Antibody variants against a DUF4160 domain-containing protein

The target is a DUF4160 domain-containing protein from Pseudomonadota: MPTVLRKYGLRFHFYGFDMGEPRHIHVAGHGGTAKIWLEPIELVEAKGFNAGDLKRIMEVVTDHHGQFVEAWDEFSKSVS

The starting antibody Fv, numbered sequentially along each chain, is: VH: EVQLVQSGAEVKKPGSSVKVSCKASGGTFSDYGISWVRQAPGQGLEWMGGIIPRFGMTNYAQKFQGRVTITADESTSTAYMELSSLRSEDTAVYYCARTYPFNLGFIESWGQGTLVTVSS VL: NFMLTQPHSVSESPGKTVTISCTRSSGKAYLFAAYWYQQRPGSAPTTVIYRNNKRPSGVPDRFSGSIDSSSNSASLTISGLKTEDEADYYCQSYDILLMITVFGGGTKLTVL

Predicted structure:
């Protein structure tokens, strides 16, 4: 479960088993979890987050989009 | 398949309020959002706001902040849009639309529309 | 907040191809999904494109959508135009950061 970024008490990461799916990022922290597609950016599911947390998460994903896509592609190559 | 059925047309006086209902059938009501979009005669579509009942989230377009209230009743699978302090320029067809759970812009289906006429 | 700008009207002959543009004033169009709606007079809108380039069931494959990053725009393309395609077309996009949605001003398509 490689961590791509830690920010605001949140961990942005991948699962190895997910690399056959469309590009996405998982978020964990503050007692919550979320899954977000990267292309286009879309919140897929969320548990344990309030609206403020979700806004902050989506802001980070938008601001670091290039980093997350590059990291996804690099990790996907390493597990194939 | 989700069907959206709206309440009937209304004629209102300036300064009054209108409350339009939108009943959904099919699917689990709490698993999607409802957006409200209006269209004045000869004009384009204008998003008013929406609600994501599962997360208790309501968002409004800035233009309607303070005049619009959007609510949902999960027990009846019905959403409501109430617009207060009506003016003649509020004469429009008001649509409800079922959306994806986290995206009030991802419209999956539209209601039939409700004509609200505001006249003195 | 952002705006979506569409041409007021476009026209083209039956059998030809038309492209309707939708330019986003701020934020990157490729990061956020674009949606397209067709509306005939007296009717509710119907979705013809969702998530940039996907068609709902029942929408003919002559309707297609695309994103152009260099112009920060979405486009609706209708090939093999039919007289029944004469309608108003609206683009729409969602600002995930503000959790709001915006419609373009609409484009009247005339099929001559």
């Amino acid at each position: 479960m490689p961590t791509v970024l830690r920010k605001y008490g949140l961990r942005f990461h991948f699962y190895g088993f997910d690399m056959g799916e469309p590009r996405h990022i998982h978020v964990a922290g503050h007692g919550g979890t979320a899954k977000i597609w990267l292309e286009p950016i879309e919140l897929v599911e969320a548990k344990g987050f309030n609206a403020g947390d979700l806004k902050r998460i989506m802001e980070v994903v938008t601001d670091h989009h290039g980093q997350f896509v590059e990291a996804w592609d690099e990790f996907s190559k390493s597990v194939s | 398949e989700v069907q959206l059925v709206q309440s009937g047309a209304e004629v209102k006086k300036p300064g009054s309020s209108v409350k339009v209902s939108c009943k959904a059938s099919g699917g689990t009501f709490s698993d999607y959002g409802i957006s409200w979009v209006r269209q004045a005669p000869g004009q384009g579509l204008e998003w008013m706001g929406g609600i994501i009942p599962r997360f208790g989230m309501t968002n409004y377009a800035q233009k309607f902040q303070g005049r619009v209230t959007i609510t949902a009743d999960e027990s009846t699978s019905t959403a409501y849009m109430e617009l207060s302090s009506l003016r003649s320029e509020d004469t429009a067809v008001y649509y409800c639309a079922r959306t994806y759970p986290f995206n009030l812009g991802f419209i999956e289906s539209w209601g039939q529309g409700t004509l609200v006429t505001v006249s003195s | 907040n952002f705006m979506l700008t569409q041409p007021h009207s476009v026209s083209e002959s039956p059998g030809k191809t038309v492209t309707i543009s939708c330019t986003r004033s701020s934020g990157k169009a490729y990061l956020f999904a674009a949606y397209w709606y067709q509306q005939r007079p007296g009717s509710a809108p119907t979705t013809v494109i969702y998530r940039n380039n996907k068609r709902p069931s029942g929408v003919p494959d002559r309707f297609s959508g695309s994103i152009d990053s260099s112009s920060n725009s979405a486009s609706l393309t209708i090939s093999g135009l039919k007289t029944e395609d004469e309608a108003d077309y609206y683009c729409q996009s969602y600002d995930i950061l503000l959790m709001i949605t915006v419609f373009g001003g609409g484009t009247k398509l005339t099929v001559l």

Every structure and binding outcome here is a computed prediction, and nothing has been measured.

How does the starting design respond to light M99F in CDR-L3? It ranks about the same, so the start remains the current lead. The methionine has no consistent partner on the target, whereas the phenylalanine reaches target L54 on a helix. An aromatic ring suits a leucine neighbor, but this added contact brings no clear benefit here.

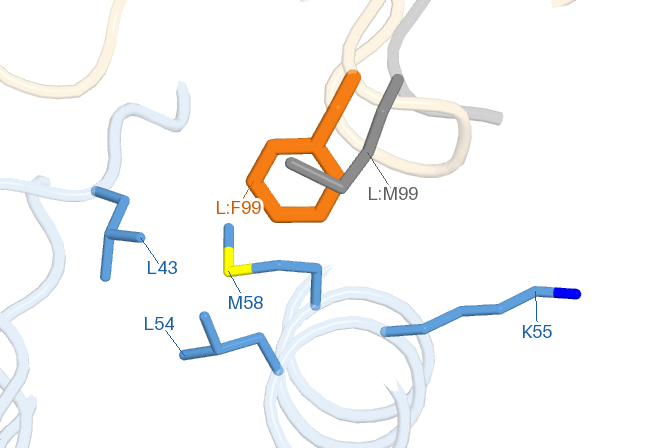
Light M99F is shown near target L43, L54, K55 and M58, with the old side chain in gray, the new one in orange and target residues in blue. Dashes in these pictures mark polar contacts in a single prediction; some don't hold up in repeat predictions, and the text doesn't count them.

What comes of light R51N in CDR-L2? The variant ranks worse and is dropped. The arginine forms a salt bridge with target E42, while the asparagine cannot be placed reliably. Asparagine is shorter and uncharged, so losing the charge pair is the likely cost.

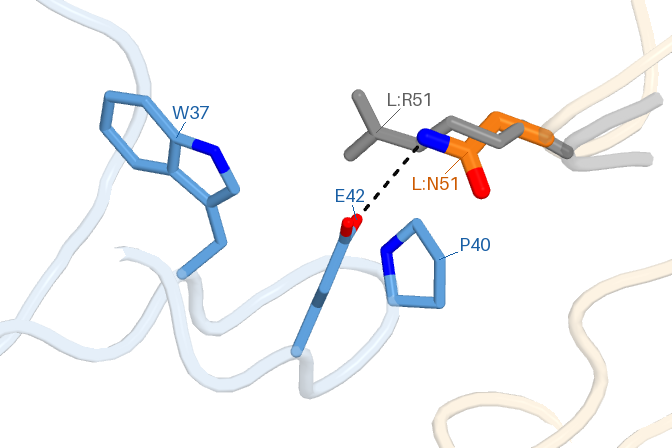
Light R51N is shown with target W37, P40 and E42.

Suppose heavy M57L in CDR-H2 is paired with light L31Y in CDR-L1: how does the design fare? It ranks worse, and the current lead stays. Heavy position 57 rests against target A51 with either side chain. Light L31 lies against target I41 and H65 and forms a backbone-to-backbone hydrogen bond with I41. The tyrosine still touches target I41, but loses that bond and trades H65 for T62.

New contacts from heavy Y100 to target V44 and from light Y30 to target I41 do not make up the difference. The bulky tyrosine may shift CDR-L1 unfavorably, though this round alone cannot separate the mutations.

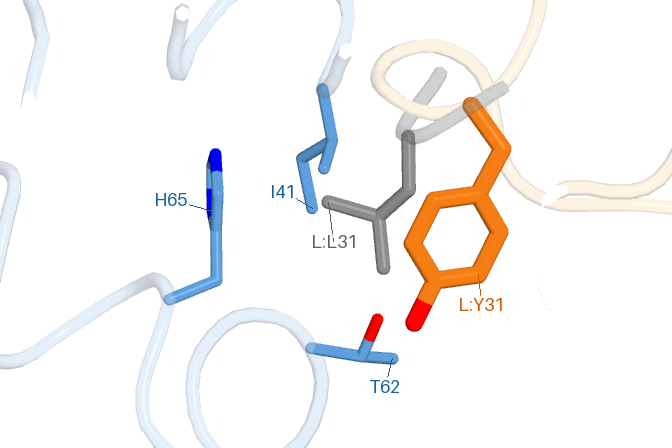
Light L31Y is shown with target I41, T62 and H65.

Where do heavy F106W in CDR-H3 and light Y30P in CDR-L1 leave the design? They leave it roughly level with the current lead, and neither is kept. Heavy F106 only grazes target E42, whereas the larger tryptophan rests against it, and heavy N103 gains a hydrogen bond to the same glutamate. Light Y30 merely brushes target P40 and H65, but the proline settles against I41 and H65. It also takes over the backbone bond to target I41 from light L31, so part of the apparent gain is just an exchange.

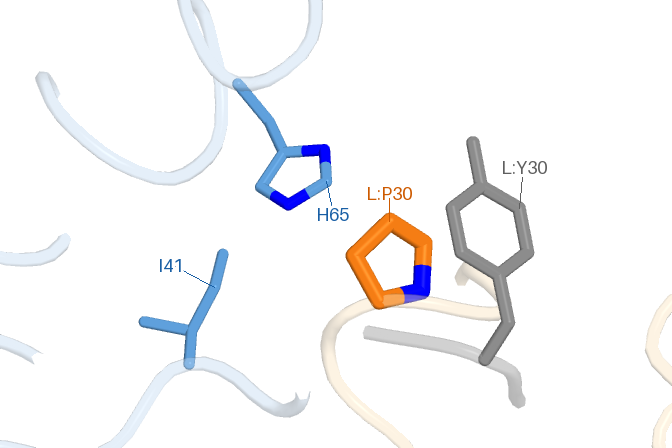
Light Y30P appears beside target I41 and H65.

What happens with heavy F102R in CDR-H3 plus light L97Q in CDR-L3? This pair ranks far worse and is discarded. Heavy F102 lies along the target strand from L43 to A46, and light L97 sits against target M58, E59 and T62 on the helix. Neither replacement has a dependable predicted position. Burying charged or polar groups means stripping away their water, which plausibly hurts where nonpolar side chains sat, but each mutation's share is unknown.

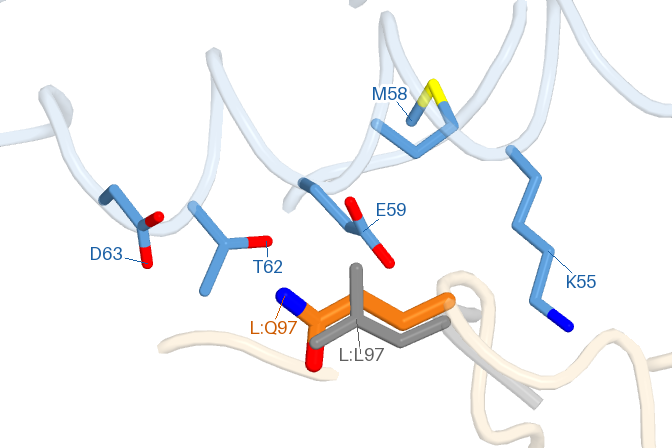
Light L97Q is shown with target K55, M58, E59, T62 and D63.

How does heavy M57L do by itself? The ranking hardly moves, and the current lead keeps its methionine. That side chain rests on target A51, which the shorter, branched leucine only skims. Since this looser contact is tolerated, light L31Y, alone or in combination, is the likelier cause of the decline when the two are paired.

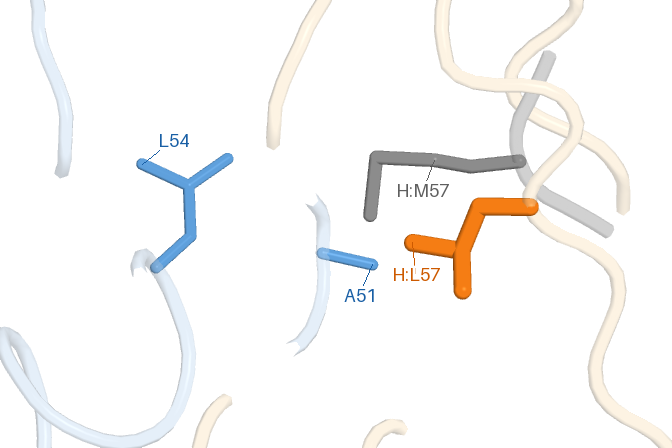
Heavy M57L appears with target A51 and L54.

What is the effect of light A33S in CDR-L1 together with light I96V in CDR-L3? The design ranks better and becomes the current lead, carrying both mutations forward. The serine stays against target P40, as the alanine did. The valine, although smaller than isoleucine, keeps target M58 and adds I41.

Nearby, light Y30 now rests on target I41 and takes the backbone bond from light L31, which also loses target H65. Heavy F55 gains contact with target A46. These scattered shifts suggest that the antibody seats itself a little differently, an effect that cannot be assigned to either mutation alone.

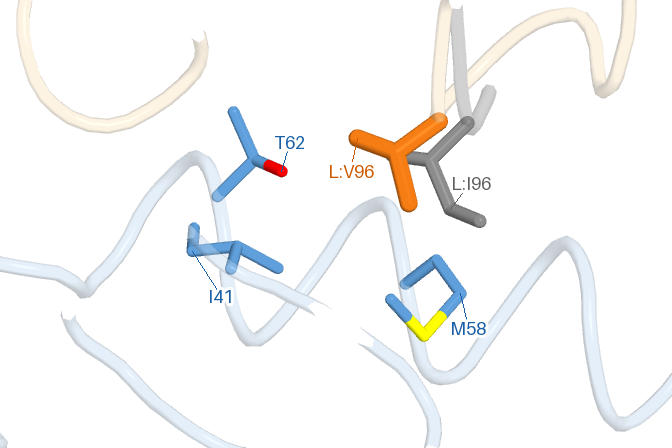
Light I96V is shown with target I41, M58 and T62.

How does this lead take heavy F102I with light Y30N? The result ranks far worse, so both are set aside. The isoleucine still meets target L43, E45 and A46, but misses V44, which the phenylalanine covers. Light Y30 lies against target I41 and H65 and hydrogen-bonds to the backbones of I41 and T62, whereas the asparagine holds no lasting contact.

Light L31 recovers its backbone bond and its contact with target H65, but no longer nestles against I41 or T62, and light V96 also loses target I41. Removing both aromatic rings probably loosens the fit, in proportions this round cannot resolve.

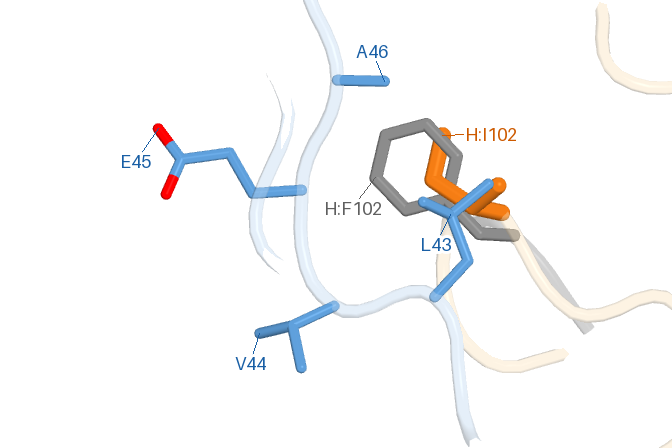
Heavy F102I is drawn beside target L43, V44, E45 and A46.

What does light M99F do now that light S33 and V96 are present? This time it ranks better, and it joins the current lead. Here the methionine touches only target L54, while the phenylalanine spreads across L54, K55 and M58. Heavy Y100 also gains a hydrogen bond to the backbone of target V44. The broad ring seems to suit the helix's nonpolar side chains and the hydrocarbon part of its lysine. The same mutation makes no clear difference in the starting design, so its value depends on its surroundings.

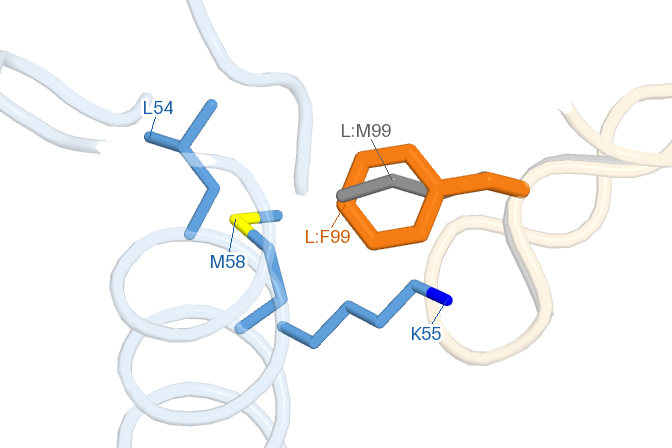
Light M99F is shown with target L54, K55 and M58.

What follows from heavy Y100H in CDR-H3? The ranking is essentially unchanged, and the tyrosine stays. The smaller histidine gives up the hydrogen bond to the backbone of target V44 and only brushes L43 and V44. That bond apparently adds little, perhaps because water can satisfy the same backbone group.

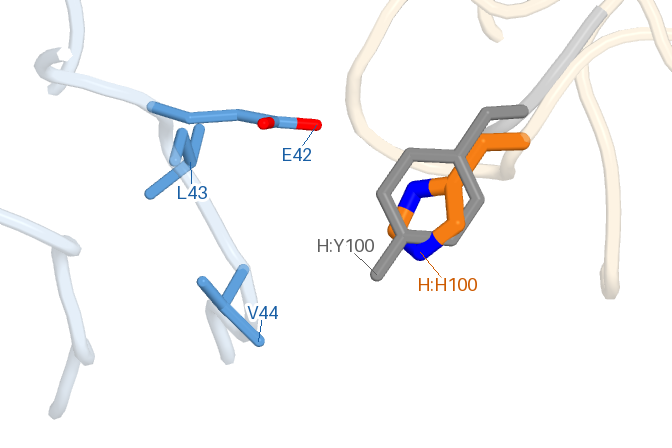
Heavy Y100H appears with target E42, L43 and V44.

How do light L31K and light S33L fare together? They rank far worse, and neither is kept. Light L31 rests on target I41 and T62, but the lysine retains only T62. At light position 33, the leucine keeps the serine's contact with target P40 and extends to E42. A charge beside nonpolar target I41 may be costly, as may extra bulk near the E42 salt bridge, but the two effects are not separated.

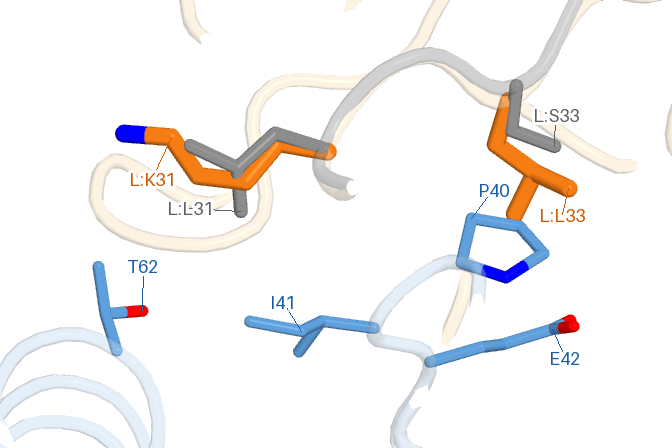
Light L31K and light S33L are shown with target P40, I41, E42 and T62.

And if heavy Y100H comes with heavy I52M in CDR-H2? Together they rank better, and both enter the current lead. The histidine again loses the bond to target V44 and makes only glancing contact, while heavy position 52 has no stable target contact as either isoleucine or methionine. Since heavy Y100H alone is neutral, the gain seems to come from heavy I52M, at least alongside the histidine, but the contacts do not explain it.

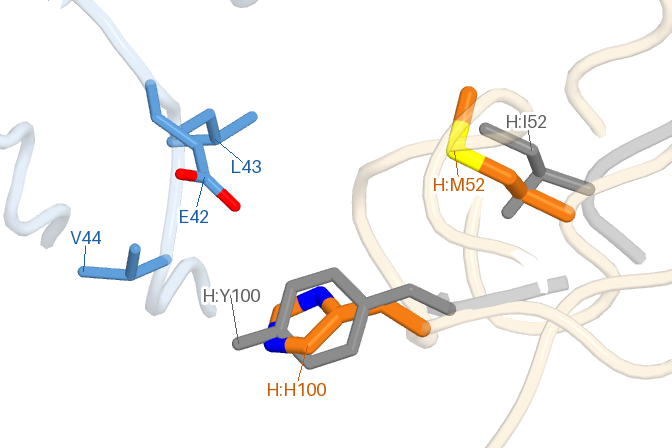
Heavy Y100H and heavy I52M appear with target E42, L43 and V44.

What does light Y30S do on its own? It ranks worse, so the tyrosine remains. The serine preserves the backbone bond to target I41 and the contact with H65, but no longer lies against I41. It is probably too small and polar to cover that isoleucine, which both tyrosine and the previously tolerated proline can reach.

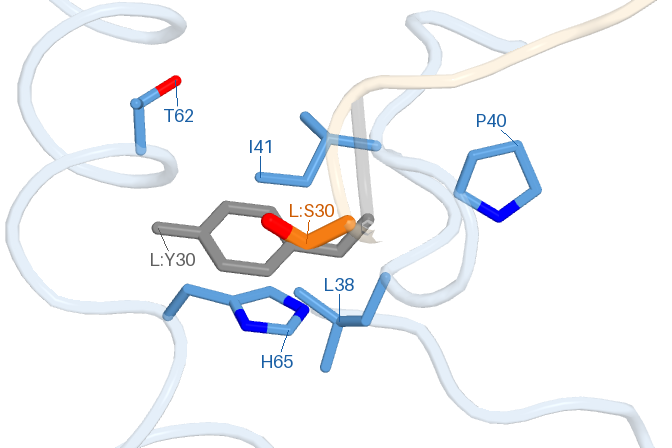
Light Y30S is drawn with target L38, P40, I41, T62 and H65.

Where does light Y30S land when combined with light V96L? The pair ranks far worse than the current lead and is dropped. The leucine touches target I41 and M58, just as the valine does, but the serine now holds none of the tyrosine's contacts. Light L31 picks up the backbone bond to target I41 and the contact with H65, while losing T62. The drop exceeds that of light Y30S alone, suggesting that the longer leucine unsettles CDR-L1, at least with the serine present.

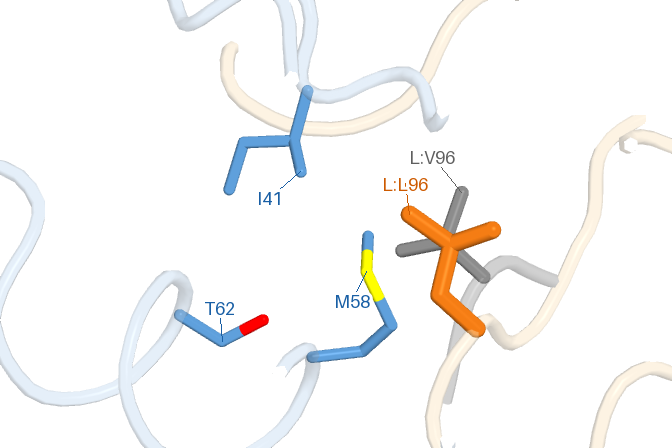
Light V96L is shown with target I41, M58 and T62.

What results from light N52D in CDR-L2 with light L97F? This variant ranks far worse, leaving the current lead unchanged. Light position 52 only skims target P40 with either residue. The phenylalanine keeps the leucine's contacts with target E59 and T62 but loses M58, and a new hydrogen bond from light Y30 to the backbone of target T62 does not compensate. The ring may fit this part of the helix poorly, though the aspartate's negative charge could also contribute.

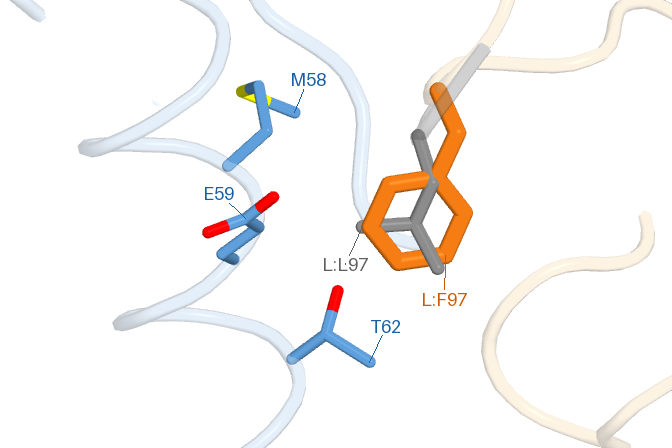
Light L97F appears beside target M58, E59 and T62.

The best design overall carries heavy I52M and Y100H with light A33S, I96V and M99F. It ranks far better than the start, and its interface is predicted with confidence. Its sequence is: VH: EVQLVQSGAEVKKPGSSVKVSCKASGGTFSDYGISWVRQAPGQGLEWMGGIMPRFGMTNYAQKFQGRVTITADESTSTAYMELSSLRSEDTAVYYCARTHPFNLGFIESWGQGTLVTVSS VL: NFMLTQPHSVSESPGKTVTISCTRSSGKAYLFSAYWYQQRPGSAPTTVIYRNNKRPSGVPDRFSGSIDSSSNSASLTISGLKTEDEADYYCQSYDVLLFITVFGGGTKLTVL

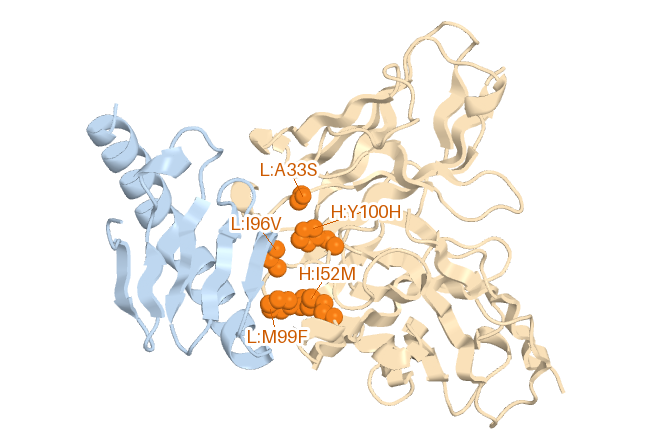
The final complex is shown with the target in pale blue, the antibody in pale orange and the side chains that differ from the start as orange spheres.

Against this target, the predictions favor well-fitted nonpolar contacts supported by one charge pair. On the strand, they favor an aromatic heavy F102 along target L43 to A46 and a positive light R51 opposite target E42. On the helix, they favor a compact light V96, an aliphatic light L97 and an aromatic light F99, all meeting target M58. Around target P40 and I41, they favor a ring at light position 30, leucine at light 31 and a small residue at light 33. Heavy M52 appears helpful without a direct contact, while heavy 57 tolerates methionine or leucine and heavy 100 tyrosine or histidine.

The predictions disfavor giving up the salt bridge or putting a small polar residue at light 30. On the less certain evidence of paired mutations, they also disfavor charged or polar replacements at heavy 102, light 31 and light 97, losing the ring at heavy 102, and extra bulk at light 31, 33, 96 and 97.